A nanobody against a phage XkdN-like protein

The target is a phage XkdN-like protein from Bacillota, possibly a single domain of it: METPTITLKGKTYTAPPPKVKLWREVTKFKDKFGDKEQGDEEALSEMERLIAAAFNHPEITAEAIEEELDLDEFVPLFYQIASWVAEAVSRKMTELPK

The starting binder is a 123-residue nanobody: QVQLVETGGGLVQPGGSLRLSCTASGFSLDDFLMNWVRQAPGKGLEWLSRISFIRGLIKYADSVKGRFTISRDNAKNTLYLQMNSLQPDDTAVYFCARSPYPSPDEIDAIDSWGQGTQVTVSS

Backbone model:
Amino acid sequence: METPTITLKGKTYTAPPPKVKLWREVTKFKDKFGDKEQGDEEALSEMERLIAAAFNHPEITAEAIEEELDLDEFVPLFYQIASWVAEAVSRKMTELPK
Amino acid sequence: QVQLVETGGGLVQPGGSLRLSCTASGFSLDDFLMNWVRQAPGKGLEWLSRISFIRGLIKYADSVKGRFTISRDNAKNTLYLQMNSLQPDDTAVYFCARSPYPSPDEIDAIDSWGQGTQVTVSS
Repeated sequence: METPTITLKGKTYTAPPPKVKLWREVTKFKDKFGDKEQGDEEALSEMERLIAAAFNHPEITAEAIEEELDLDEFVPLFYQIASWVAEAVSRKMTELPK
Repeated sequence: QVQLVETGGGLVQPGGSLRLSCTASGFSLDDFLMNWVRQAPGKGLEWLSRISFIRGLIKYADSVKGRFTISRDNAKNTLYLQMNSLQPDDTAVYFCARSPYPSPDEIDAIDSWGQGTQVTVSS
């Protein structure tokens, strides 16, 4: 699965390997908003924060994402991050001793 | 290893109904968008429907809207396509497919395919 990238003001950034905290937060988002109404302001704000957390870079903040990232790129990027983190965790689980 | 296995295809009369199933292994349906795509004899791929894993959003192609219903059972890791009011031009091989994100061209985002199941609508 391809590593997520984000382009802000013409510069492209690649997400570092995901940390356990990111996986927990994405899981928590899915639990809280998975069956909720679309377009919820709280859900959109949390998506911005989680994208910023995934890239873990001083220039990639929720504010920068809100102001600079195209709407057409925002939702697909969040889905990609969620799938990517889940796949990374699934891969680690198959490597655990039994 | 990611696998998608479609079942439930067969021969049905015009106006009939059929339910396709797709069992996934190697990943959870909770983590990916799931799609149905078909290919009629001698034609290209036609995307039919997608169900999202975040907020449960569903999208249909105009050609099947109102007749087909996509659903999933996460406990069984199984995707379904309920097909009603079938017509002869619904005859095709039906594929289950997964994608990690939505795309304007839905097929371009697909990263895994099943082998397909044949549906034939004939009197």

The site is mostly helical, including target F29 and K30 and the stretch from P76 to S90, with loop residues at M1 and from D35 to Q38. At the start, binder D31 and R98 form salt bridges with target K30 and E87, respectively, and all three binding loops, CDR1 to CDR3, meet around target Y79. Numbering is sequential along each chain and follows no antibody scheme.

All structures and binding effects here are computed, and none is measured. Each mutant is made from the incumbent, the best binder so far, and compared with it.

1. What happens when I54→L and G56→H enter CDR2 together? Result: The pair is predicted to strengthen binding, and this mutant becomes the incumbent. Leucine keeps isoleucine's contacts with target K30, F78 and Y79 and adds A82, though the backbone hydrogen bond to Y79 goes. Histidine rests against target G34, which glycine only grazes, and binder D30 gains a backbone hydrogen bond to target K30. Fuller packing may explain the gain, but neither mutation can claim it alone.

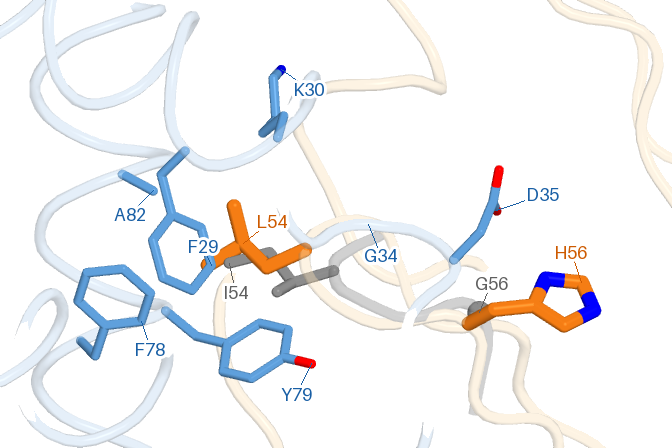
I54→L and G56→H, with old side chains gray, new ones orange, and target residues including K30, G34 and Y79 blue. Throughout, dashed lines are the polar contacts of just the one model drawn; some don't hold up in repeat predictions, and the text doesn't count them.

2. How does the binder take F53→I in CDR2 with P100→F in CDR3? Result: This mutant is computed to be strongly unfavorable. In the incumbent, F53 lies against target Y79 and A82, while P100 touches target M1 and makes a backbone hydrogen bond to target S83. The mutant cannot be placed reliably, so its contacts are unknown. Losing a flat ring or replacing a compact proline with a bulky residue could each spoil the fit.

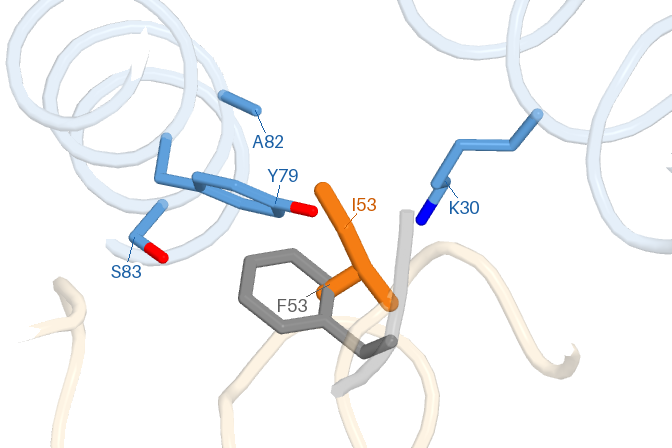
F53→I beside target K30, Y79, A82 and S83.

3. What about L29→V in CDR1, together with the reversion L54→I? Result: The combination is expected to help, giving a new incumbent with V29, I54 and H56. Binder position 29 has no lasting contact with the target before or after. Isoleucine at 54 trades target K30 for F29 while keeping F78, Y79 and A82, a hydrophobic patch that plausibly suits its branched shape. Binder F32 also reaches target E87, and binder R55 leaves target F29 for Q38 and Y79. The two mutations' shares cannot be separated.

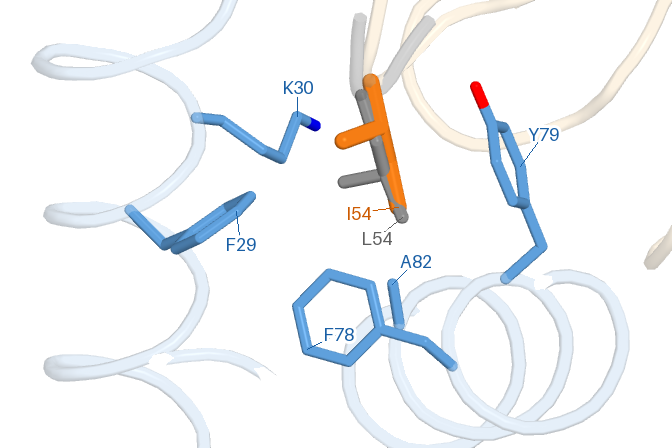
L54→I among target F29, K30, F78, Y79 and A82.

4. What does F32→H do in CDR1? Result: It is predicted to weaken binding greatly. Phenylalanine sits against target M1, S83 and E87, whereas the histidine mutant yields no dependable complex. Although that neighborhood is partly polar, a smaller, more polar ring seems a poor substitute.

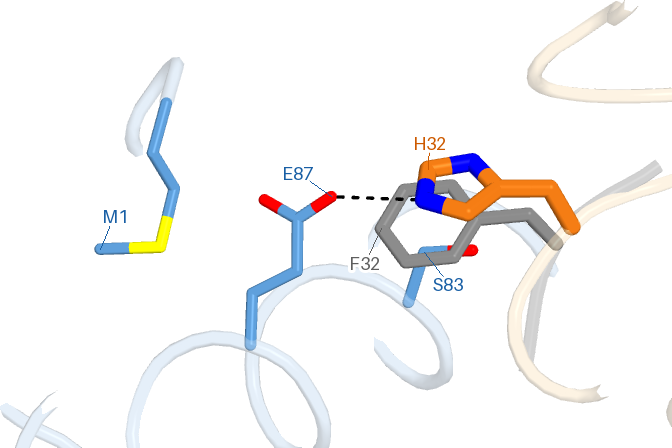
F32→H near target M1, S83 and E87.

5. Suppose F53→Y is paired with D111→V in CDR3: what follows? Result: Together they are expected to hurt badly. Binder F53 contacts target Y79 and A82, while D111 only brushes target M1, and the mutant's position on the target is uncertain. The added hydroxyl might crowd the interface, or losing aspartate might disturb CDR3, since a residue with little target contact can still shape its own loop.

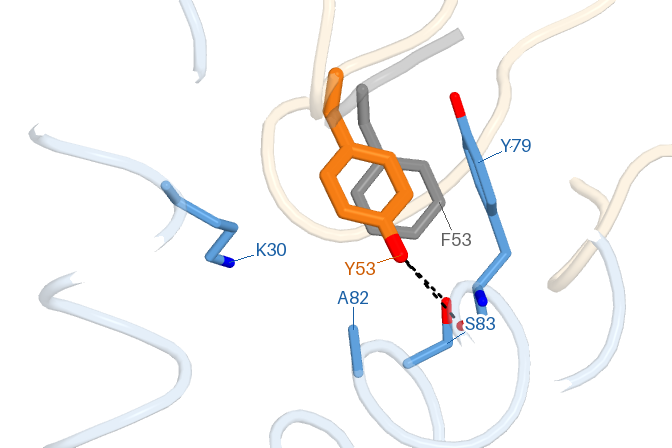
F53→Y with target K30, Y79, A82 and S83.

6. Where do I54→L and H56→G lead? Result: The pair is computed to be highly unfavorable. Leucine holds target F29 and Y79 but loses F78 and A82. The incumbent's H56 hydrogen-bonds to target D35, whereas glycine merely skims target K36. Binder D30, F32 and R55 also lose contacts, though S52 and F53 gain some. Because leucine is also part of the first, favorable mutant, the missing histidine is a reasonable but unproven suspect.

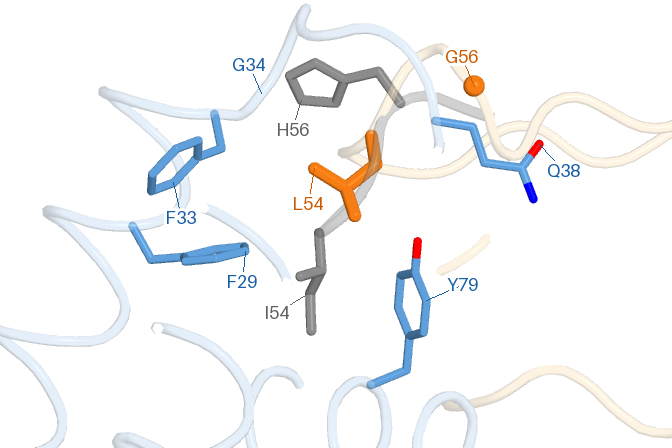
I54→L and H56→G near target F29, G34 and Y79, with the old binder superimposed on the new pose.

7. What comes of R55→G in CDR2? Result: This mutation is predicted to weaken binding sharply. Arginine lies along target Q38, hydrogen-bonds to it, and makes a backbone hydrogen bond to target Y79. Glycine has only glancing contact with target G34 and E37, and new contacts from binder S52, F53 and H56 do not compensate. The position appears to need a side chain that reaches the target loop, and glycine may also loosen CDR2.

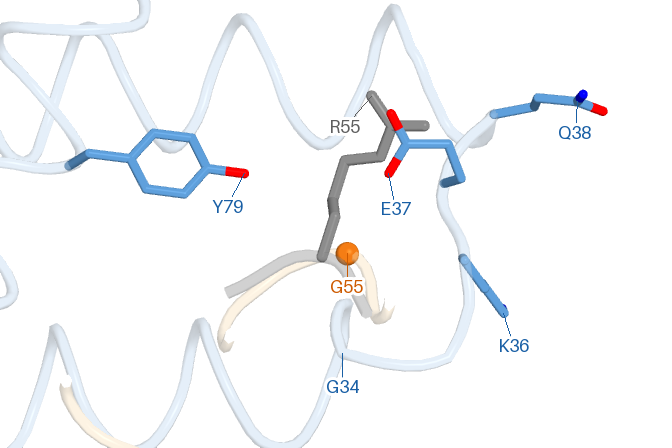
R55→G alongside target G34, K36, E37, Q38 and Y79.

8. And if R55→K comes with Y101→P in CDR3? Result: The mutant is expected to hurt binding severely. The incumbent uses R55 against target Q38 and Y79, and Y101 against target P76 and Q80, but no trustworthy arrangement emerges for their replacements. Lysine keeps the charge without arginine's broad hydrogen-bonding tip, while proline removes an aromatic ring and constrains the backbone. Either could be responsible.

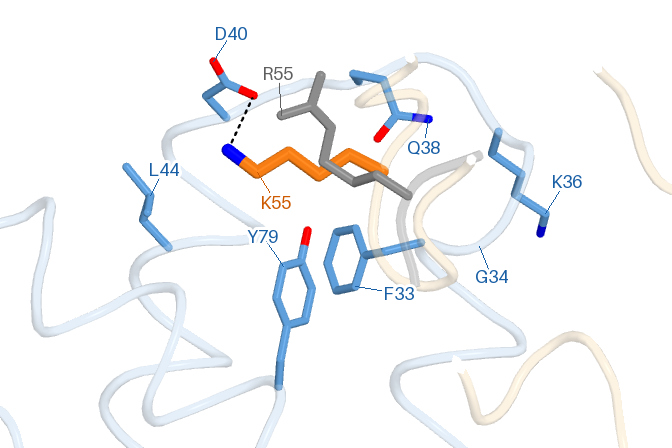
R55→K near target F33, G34, Q38 and Y79.

9. How does F32→Y fare? Result: It is computed to be very unfavorable. Phenylalanine's contacts with target M1, S83 and E87 give way to a complex too uncertain to interpret. Tyrosine adds only a hydroxyl, which needs room and is costly to bury without a partner. Taken with histidine, this suggests a preference for a plain nonpolar ring.

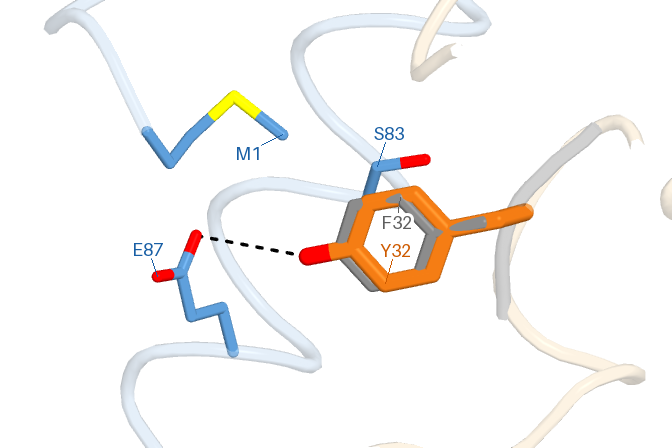
F32→Y beside target M1, S83 and E87.

10. What should we expect from I54→V with Y101→N? Result: The two are predicted to weaken binding substantially. Valine, one carbon smaller, retains target F29, F78 and Y79 but no longer reaches A82. Asparagine still meets target P76 and Q80, though it offers less surface than tyrosine, and binder R55 loses its packing against target Q38. Similar contacts may conceal a looser fit at either position.

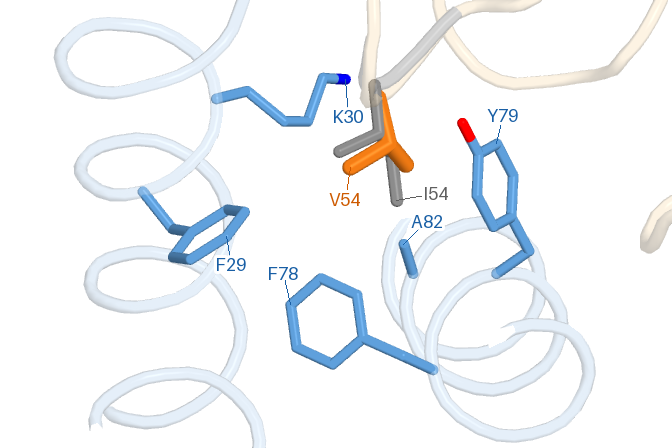
I54→V among target F29, K30, F78, Y79 and A82.

11. What if F32→H is combined with F53→M? Result: This pairing is expected to hurt a great deal. It replaces the binder ring facing target M1, S83 and E87 and the one facing target Y79 and A82, and no clear binding mode remains. F32→H is already strongly unfavorable in prediction by itself, so we learn little about the flexible methionine except that it offers no rescue.

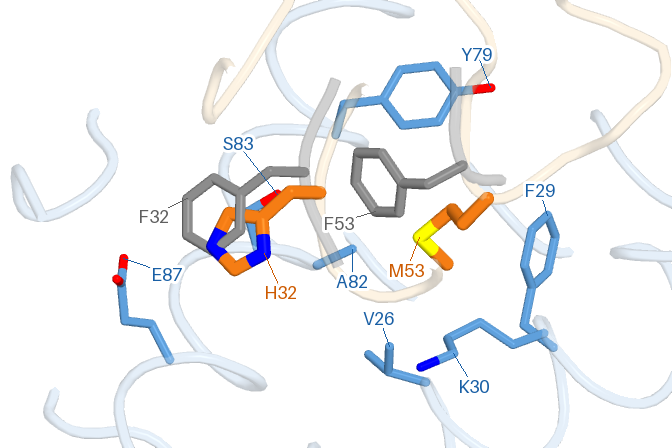
F32→H and F53→M with target residues including Y79, A82, S83 and E87.

12. Which way does P100→S move the design? Result: It is computed to be unfavorable, though less so than the preceding mutant. Serine keeps the contact with target M1, but a backbone hydrogen bond to target Q80 replaces the one to S83. Binder Y101 loses its contact with target Q80, while binder S52 and H56 gain interactions. Proline's rigidity may help hold the neighboring tyrosine in place.

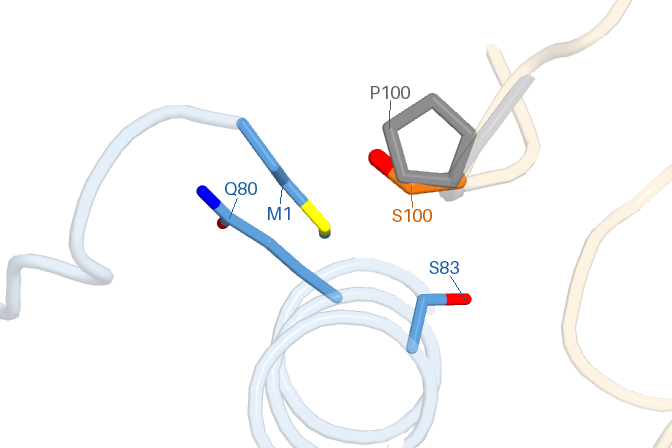
P100→S next to target M1, Q80 and S83.

13. What is the effect of R98→P in CDR3? Result: The mutation is predicted to weaken binding markedly. Arginine forms a salt bridge with target E87, which proline cannot do, and the mutant has no reliably modelled placement. The lost charge pair is a likely cause, although proline could also distort the base of the loop.

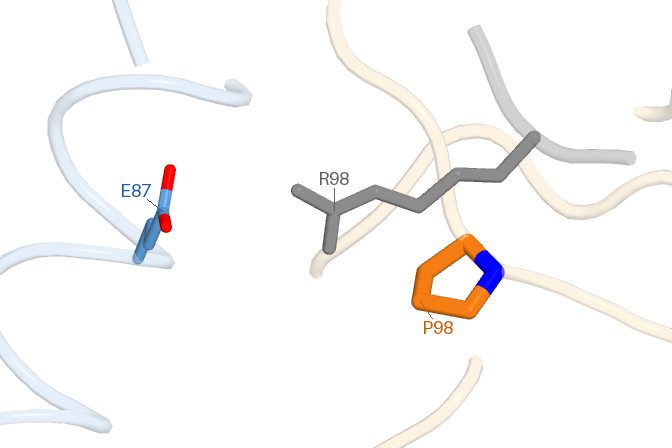
R98→P with target E87.

14. How do I54→M and H56→Y perform together? Result: They are computed to be strongly unfavorable. Methionine keeps target F29 and Y79 but gives up F78 and A82. Tyrosine exchanges histidine's hydrogen bond to target D35 for contact with target E37, Q38 and G39. As in the sixth mutant, binder D30, F32 and R55 lose contacts while S52 and F53 gain them, which suggests a similar shift in how the binder sits.

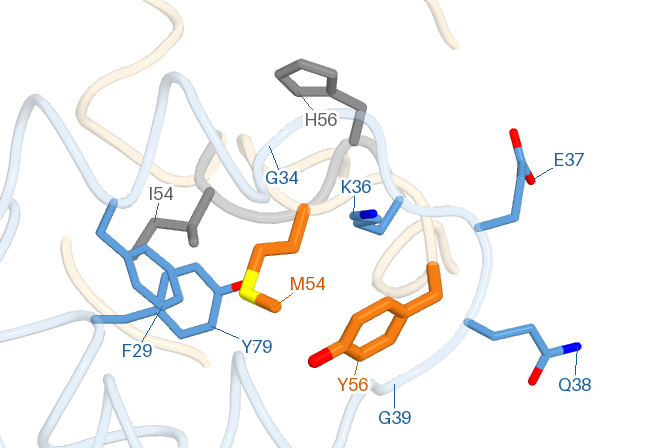
I54→M and H56→Y near target F29, E37, Q38, G39 and Y79.

15. What do we get from I54→L with Y101→D? Result: The combination is expected to hurt heavily. Binder I54 occupies the patch around target F78, and Y101 covers target P76 and Q80, but the mutant's contacts cannot be assigned with confidence. A short, charged aspartate may be a poor replacement for an aromatic face, although leucine could contribute too.

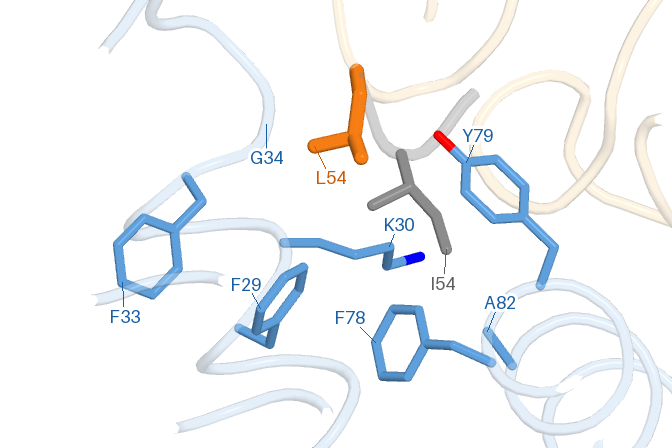
I54→L among target residues including F29, F78, Y79 and A82.

16. What does R55→Y bring? Result: It is predicted to strengthen binding, and Y55 joins the incumbent. Tyrosine gives up arginine's hydrogen bonds to target Q38 and Y79, yet stays against Q38 and reaches target M47. A broad ring beside methionine's nonpolar side chain plausibly repays those losses. Since this mutation comes alone, it earns the credit, and positive charge appears dispensable here.

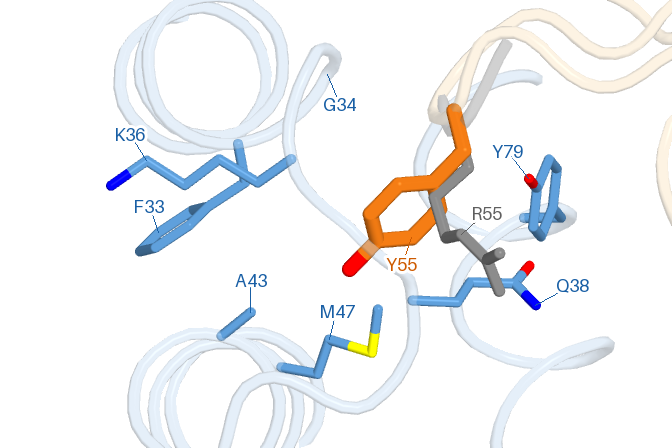
R55→Y with target residues including F33, Q38, A43 and M47.

17. What happens with D31→Y in CDR1 and R98→K? Result: This mutant is computed to be highly unfavorable. In the incumbent, D31 forms a salt bridge with target K30, makes a backbone hydrogen bond to target S83 and touches target A86, while R98 pairs with target E87. The mutant's bound geometry is unresolved. Tyrosine removes one charge and lysine shortens the reach of the other, so both bridges may suffer.

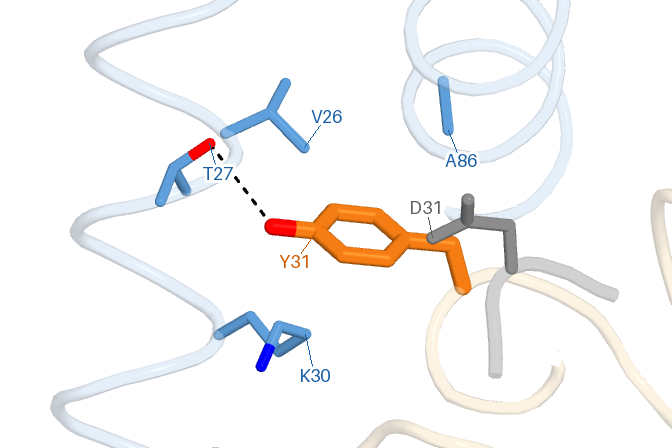
D31→Y beside target V26, T27, K30 and A86.

The best design overall is the sixteenth mutant, which differs from the start by L29→V, R55→Y and G56→H. It is predicted to bind far better than the starting nanobody, and its interface is modelled with confidence.

Its sequence is: QVQLVETGGGLVQPGGSLRLSCTASGFSVDDFLMNWVRQAPGKGLEWLSRISFIYHLIKYADSVKGRFTISRDNAKNTLYLQMNSLQPDDTAVYFCARSPYPSPDEIDAIDSWGQGTQVTVSS

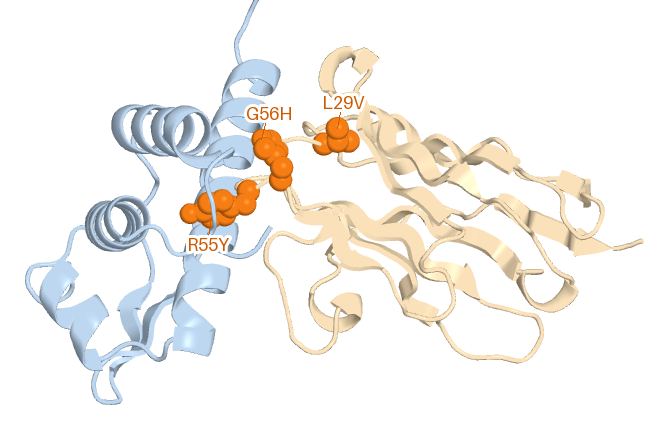
The final complex, with the target pale blue, the binder pale orange, and side chains that differ from the start as orange spheres.

What, then, does this target want? The predictions favor a closely fitted, largely nonpolar center, with binder L33, S52, F53, I54 and P102 surrounding target Y79. They favor isoleucine at 54 against target F29, F78 and A82, tyrosine at 55 reaching target Q38 and M47, and histidine at 56 bonding to target D35. Elsewhere they favor phenylalanine at binder 32, a rigid proline at 100, and tyrosine at 101 over target P76 and Q80. Binder D31 and R98 supply the charges that complement target K30 and E87.

The evidence is cleanest at binder positions 32, 55, 98 and 100, where mutations are tested singly. The other preferences rest on paired mutations or modelled contacts, and the contacts explain no role for binder V29. The predictions argue against polar rings at 32, glycine at 55, proline at 98 and serine at 100, and more tentatively against reshaping 53 and 54 or removing the ring at 101.